Side-chain swaps in a minibinder against a Chloroflexota protein

A tyrosine, with its broad ring and hydrogen-bonding hydroxyl, stood in a loop of the target, a gamma-butyrobetaine hydroxylase-like N-terminal domain-containing protein from Chloroflexota. Acidic residues and leucine-bearing strands lay nearby. A helical minibinder of 69 residues was varied against this protein, each step being made from and compared with the best design so far, called the reference. All structures and outcomes were computed, and none was tested by experiment.

Target sequence: MSTNQIRPKDILLSGDKISIEWQDNHTSEYSSRDLRLGCRCAACIDEWTQRPILDPVTVPAQVEILDYLPVGNYAYQFLFNDEHYTGIYTFEFLRSLCGCSSCQGG

Starting binder: GNRSPEEAYFYFLLRIIERLIERARKTTDPKERERIRRKIEEILEELRPFEDNEEFREKIEEIKKEIMQ

Here is the predicted structure of the unmutated complex.
Amino acid sequence: MSTNQIRPKDILLSGDKISIEWQDNHTSEYSSRDLRLGCRCAACIDEWTQRPILDPVTVPAQVEILDYLPVGNYAYQFLFNDEHYTGIYTFEFLRSLCGCSSCQGG
Amino acid sequence: GNRSPEEAYFYFLLRIIERLIERARKTTDPKERERIRRKIEEILEELRPFEDNEEFREKIEEIKKEIMQ
């Protein structure tokens, strides 16, 4: 598998959405709610079964990403306005969530 | 700006606590207030490694006092 990890050049937080411009000049857009629902931290995914713990009903319809933190050279951590902050979103994972043909070509 | 990764994470966690304190002050539900206090305690545990730095320790102590109001 090609592992030239493509890293973000820029990230823009727009409340209910974020956009990431990647170093290959592709731009991905993500709903903040979709990212919140897709969190894979230990509070959101059962570590033993890998089944979701997070009940979607508990996530506000207007959940927003308020801040982000780069983790090493491989991920972002997001702060959501429902006070959830423990999710680590690798750039590989974020790129895999983009539905465009370039991102799905892996 | 020019924050180290450890410094950036510290302020990220402080920002979460400050939001939780605001929410605890606005809610009238005692169960929600207790849930928030437990969440703040979890984050304070993540802040313990930062107590070696005197500036960070002082900010942590300020927040602990604010929580105990």

The starting binder could not be placed reliably on the target, so its residues had no assignable contacts. The first step swapped leucine 20 to phenylalanine in its first helix. The ranking was essentially unchanged, the placement remained uncertain, and the swap was not kept.

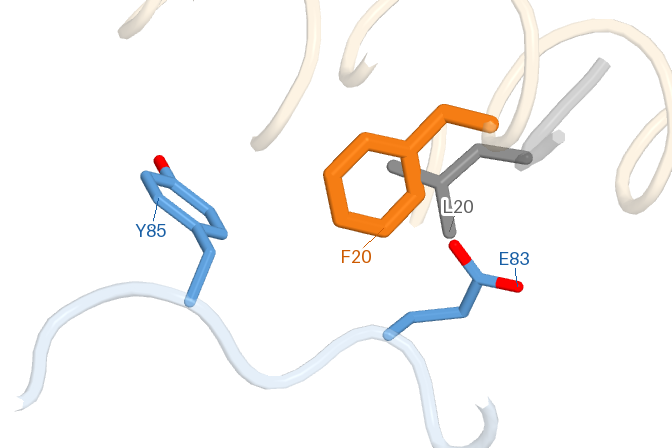
Binder leucine 20 (old side chain, gray) to phenylalanine (new, orange), with target Glu83 and Tyr85 (blue). These views use one predicted model apiece and draw its polar contacts as dashes; a bond that most other predictions lack is treated as absent in the text.

The same position was then changed from leucine 20 to methionine. This variant also ranked about level with the reference. A flexible side chain defined the interface no better than a ring had.

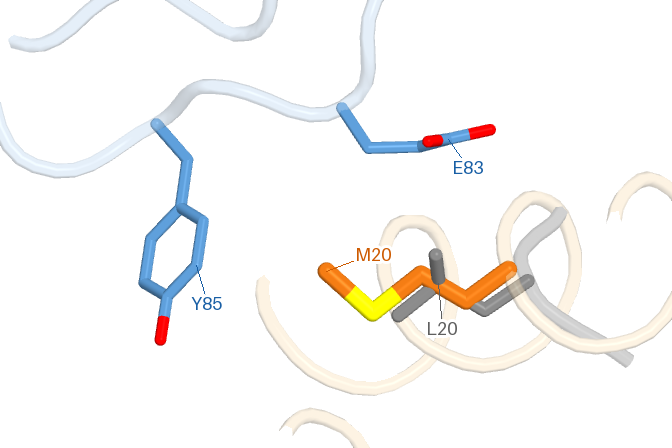
Leucine 20 to methionine, with target Glu83 and Tyr85.

Three swaps in the first helix came together: tyrosine 9 to glutamine, phenylalanine 12 to histidine and arginine 15 to asparagine. The variant was predicted to bind worse. Losing hydrophobic aromatic surface may have mattered, though no dependable contacts supported that reading.

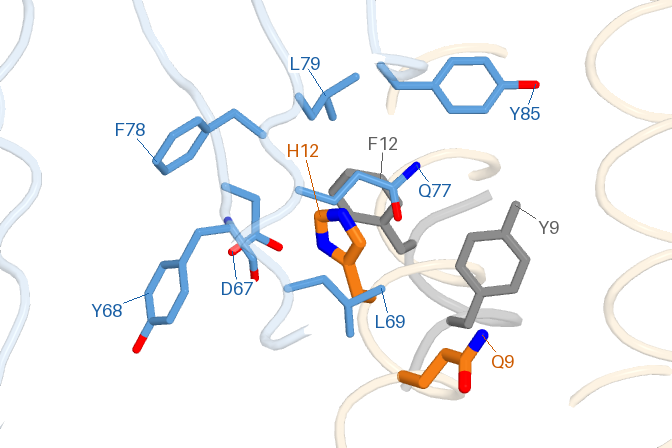
Phenylalanine 12 to histidine and tyrosine 9 to glutamine, with target Tyr68, Leu69 and Leu79.

The next step combined alanine 8 to arginine in the first helix, aspartate 29 to serine in the following loop and glutamate 32 to aspartate in the second helix. Predicted binding hardly moved, and the more positive binder still lacked a settled position.

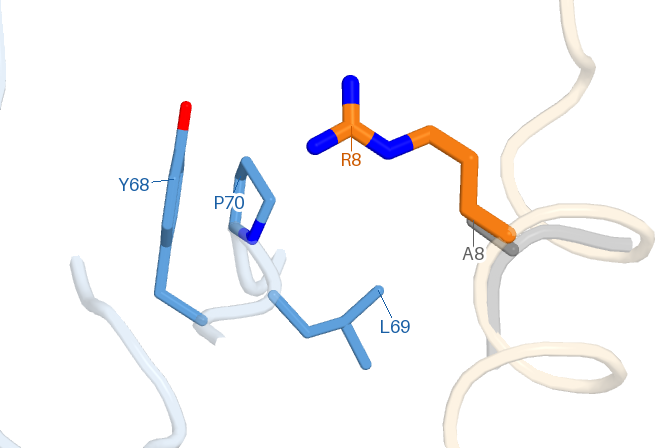
Alanine 8 to arginine, with target Tyr68, Leu69 and Pro70.

Phenylalanine 12 to asparagine and arginine 23 to asparagine, in the first helix, were joined by isoleucine 43 to tyrosine in the second. The result was a predicted loss, which the uncertain structure could not explain.

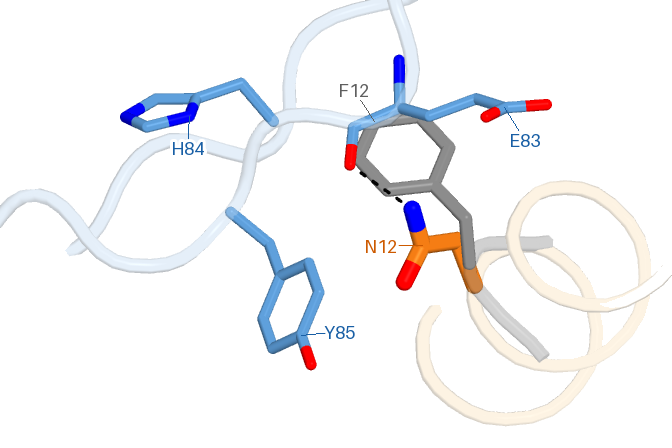
Phenylalanine 12 to asparagine, with the old binder laid onto the new pose beside target Glu83, His84 and Tyr85.

Another step changed alanine 8 to lysine and isoleucine 16 to phenylalanine in the first helix, and lysine 39 to asparagine in the second. It ranked worse. With no trustworthy interface, the cause remained open.

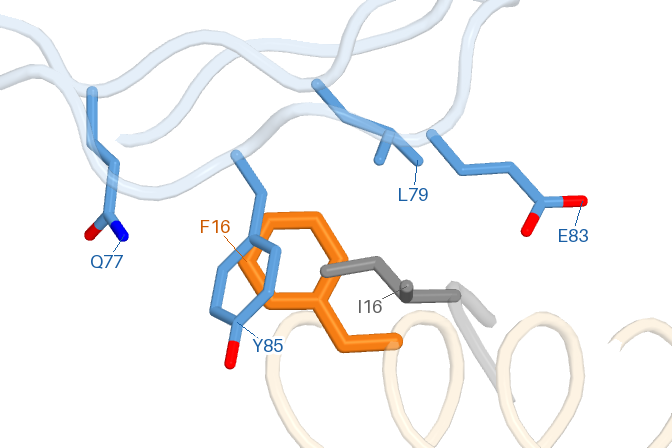
Isoleucine 16 to phenylalanine, with target Gln77, Leu79, Glu83 and Tyr85.

The first helix then received phenylalanine 12 to leucine, arginine 15 to methionine and arginine 23 to tyrosine. This design was expected to be a weaker binder. Its placement was again too doubtful to interpret, and the starting sequence remained the reference.

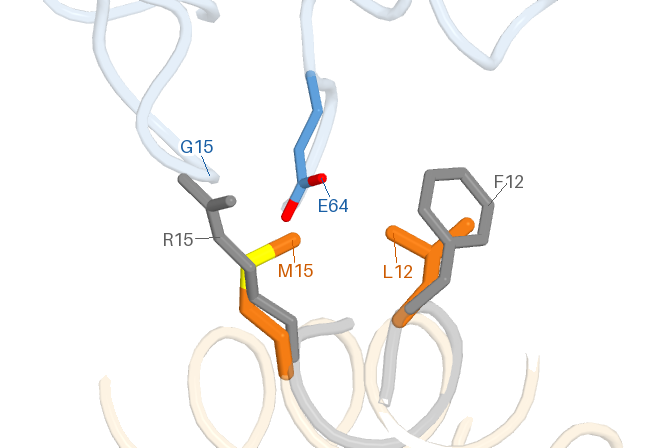
Phenylalanine 12 to leucine and arginine 15 to methionine, with the old binder laid onto the new pose near target Gly15 and Glu64.

Isoleucine 16 to valine shortened one side chain by a single carbon. The variant ranked better and became the reference. The binder now had a defined position, with its Val16 resting against target Leu79 and Tyr85. A small, branched hydrophobic group probably fitted a space where isoleucine and phenylalanine had been too bulky.

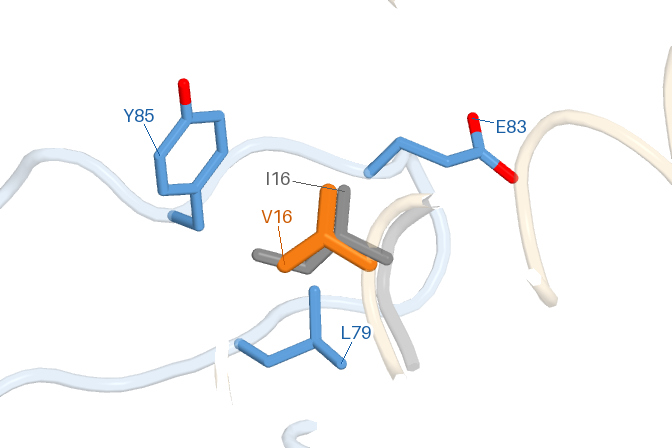
Isoleucine 16 to valine, with target Leu79, Glu83 and Tyr85.

Arginine 15 to lysine, leucine 20 to isoleucine and isoleucine 43 to valine followed. Arg15 had formed a salt bridge with target Asp67, while Leu20 had touched target Glu83 and Ile43 target Tyr85. The set gave a predicted gain and was carried forward. Each new residue kept its predecessor's partner. Elsewhere in the binder, Arg23 came to lie against Glu83 and Lys39 formed a salt bridge with it, while Phe12 left target Tyr68. Closer engagement of the acidic loop may have helped, but no single swap could be credited.

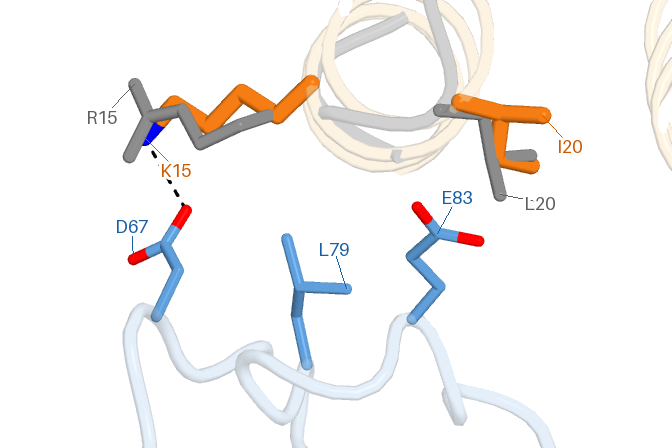
Arginine 15 to lysine and leucine 20 to isoleucine, with target Asp67, Leu79 and Glu83.

The swap of isoleucine 20 to phenylalanine replaced a residue lying against target Glu83. It brought a large predicted loss. The ring reached both Glu83 and Tyr85, but binder Lys39 lost its salt bridge to Glu83. Bulk that had made no difference in the poorly placed starting binder apparently disturbed an established interface.

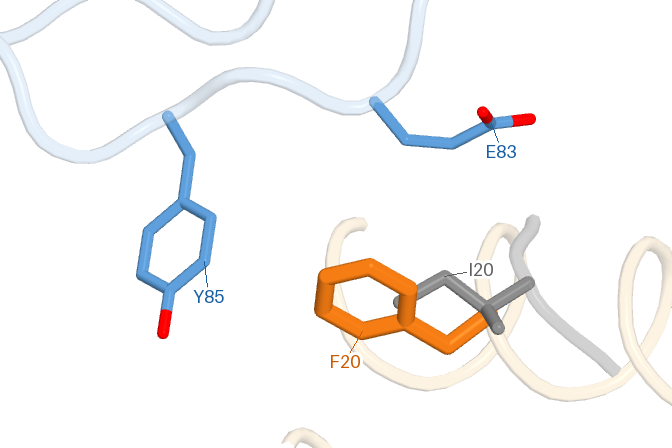
Isoleucine 20 to phenylalanine, with target Glu83 and Tyr85.

Valine 16 to histidine altered the contact with target Leu79 and Tyr85. The variant ranked far worse and could no longer be positioned with confidence. A larger, polar ring presumably suited this confined hydrophobic space poorly.

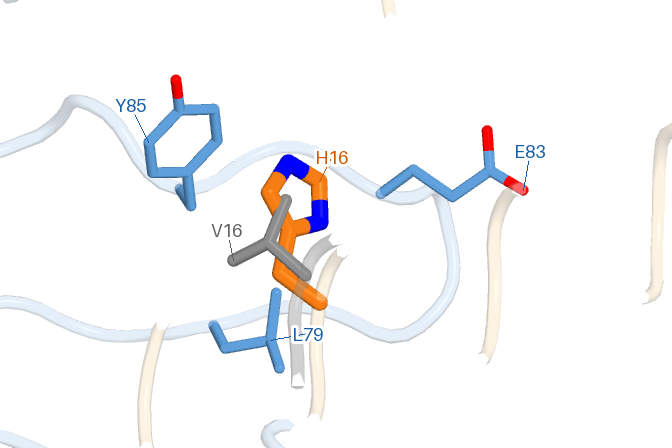
Valine 16 to histidine, with target Leu79, Glu83 and Tyr85.

Isoleucine 20 to tryptophan again changed a neighbour of target Glu83. This design was predicted to bind much worse. Trp20 still touched Glu83, and binder Arg19 gained a salt bridge to it, but Arg23 no longer lay snugly against it and the Lys39 bridge disappeared. As with phenylalanine, a large ring seemed to upset the arrangement around the glutamate.

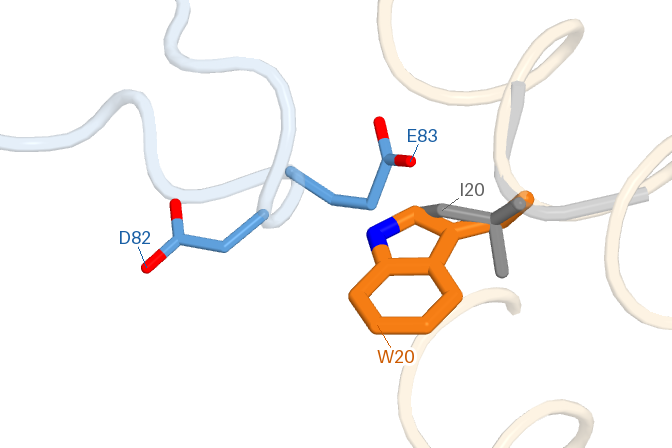
Isoleucine 20 to tryptophan, with target Asp82 and Glu83.

Next came valine 16 to tyrosine, at the position facing target Leu79 and Tyr85. A far weaker binder was expected, and the defined placement was lost. Taken with isoleucine, phenylalanine and histidine, this suggested that size was the main constraint here.

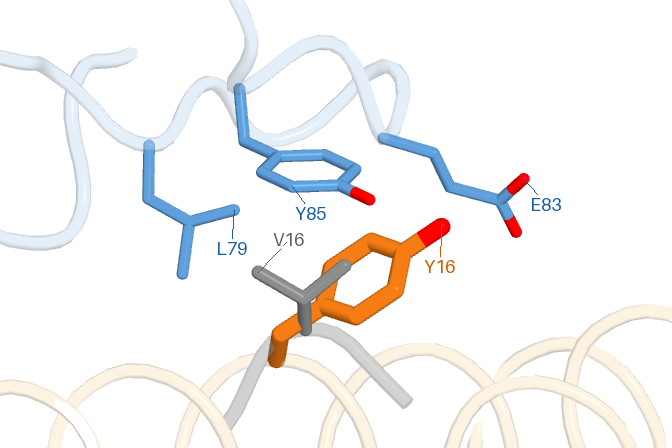
Valine 16 to tyrosine, with target Leu79, Glu83 and Tyr85.

Arginine 19 to tyrosine and arginine 23 to valine in the first helix were combined with glutamate 46 to phenylalanine in the second. Arg19 had touched target Leu66, Arg23 had formed a salt bridge with target Glu83, and Glu46 had only grazed target Tyr85. The design ranked far better and became the reference. Tyr19 lay against Leu66 and Asn81 and hydrogen-bonded to the Asn81 backbone, Val23 touched Glu83, and Phe46 settled against Tyr85. Binder Glu42 gained a hydrogen bond to Tyr85, and Arg35 replaced Lys39 as a salt-bridge partner of Glu83. Binder Phe12 regained target Tyr68, while it and Leu13 withdrew from Tyr85. Exchanging flexible charged groups for rings probably improved the fit, although the contributions could not be separated.

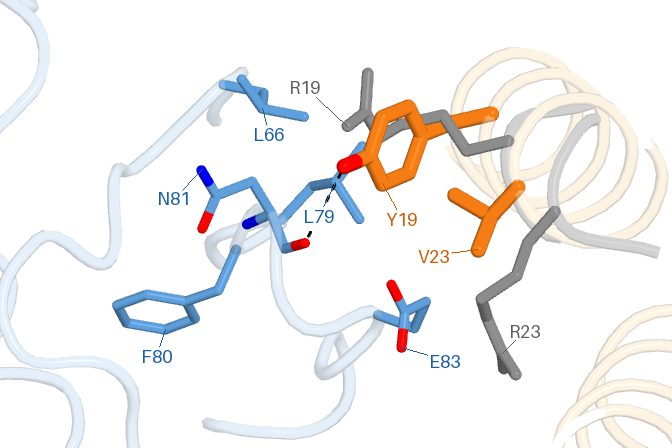
Arginine 19 to tyrosine and arginine 23 to valine, with target Leu66, Asn81 and Glu83.

In the second helix, glutamate 42 to isoleucine, valine 43 to histidine and phenylalanine 46 to tyrosine changed residues that all touched target Tyr85, Glu42 also through a hydrogen bond. The predicted loss was large. His43 made its own hydrogen bond to Tyr85, but Ile42 had no lasting contact and Tyr46 only brushed the ring. The salt bridge to target Glu83 passed from Arg35 back to Lys39, which lost its hydrogen bond to that residue's backbone. The new polar contacts apparently could not compensate for a looser enclosure of Tyr85.

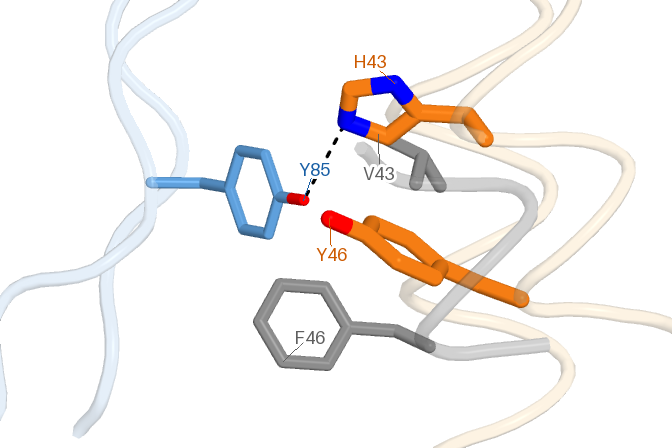
Valine 43 to histidine and phenylalanine 46 to tyrosine, with target Tyr85.

A further step made the swaps tyrosine 9 to leucine, phenylalanine 12 to methionine and glutamate 42 to lysine. Tyr9 had rested on target Leu69, Phe12 had spanned target Tyr68, Leu69, Gln77, Phe78 and Leu79, and Glu42 had hydrogen-bonded to Tyr85. The variant ranked far worse, and no reliable complex emerged. Removing the rings from the strands, reversing the charge beside Tyr85, or both could have been responsible.

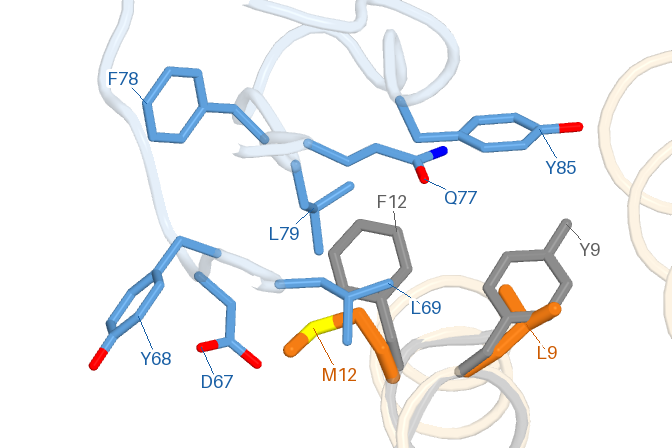
Phenylalanine 12 to methionine and tyrosine 9 to leucine, with the variant laid onto the earlier pose beside target Tyr68, Leu69 and Leu79.

Phenylalanine 12 to isoleucine changed only the ring that spanned the target's strands. The design was predicted to bind far worse. Ile12 kept Leu69, Gln77 and Leu79 and reached Tyr85, but lost Tyr68 and Phe78. The binder shifted, bringing its N-terminus against target Val71 and Gly72 while parting Tyr9 from Leu69, Val16 from Leu79 and Val23 from Glu83. Hydrophobicity alone thus seemed insufficient, and the flat phenyl ring probably held the helix in register.

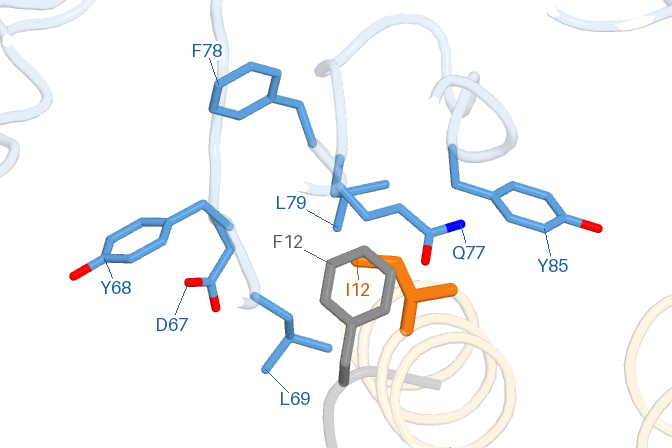
Phenylalanine 12 to isoleucine, with target Tyr68, Leu69, Gln77, Phe78, Leu79 and Tyr85.

The best design overall carried Lys15, Val16, Tyr19, Ile20, Val23, Val43 and Phe46 in place of the original residues. It ranked far better than the start and had a confidently predicted interface.

Final binder: GNRSPEEAYFYFLLKVIEYIIEVARKTTDPKERERIRRKIEEVLEFLRPFEDNEEFREKIEEIKKEIMQ

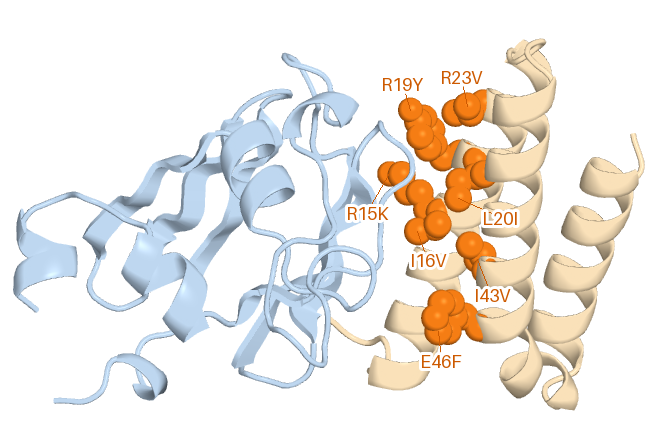
The final complex, with the target pale blue, the binder pale orange and the side chains that differ from the start as orange spheres.

The predictions favored a binder that covered the target's strands with one helix and held the Glu83 to Tyr85 loop with both. Along the strands, they favored phenylalanine at binder position 12 and a small valine at 16, the two choices isolated there by single swaps. These were accompanied by Tyr9 on target Leu69, a positive charge at 15 opposite Asp67, and Tyr19 reaching Leu66 and the Asn81 backbone. Around target Tyr85, the preferred set was a hydrogen-bonding glutamate at 42, a compact valine at 43 and phenylalanine at 46. Target Glu83 was best met by modest aliphatic side chains at 20 and 23, with basic residues at 35 and 39. The predictions disfavored anything tried that was larger than valine at 16, aromatic bulk at 20 once the interface had formed, loss of the phenyl ring at 12, and combined swaps that loosened the hold on Tyr85.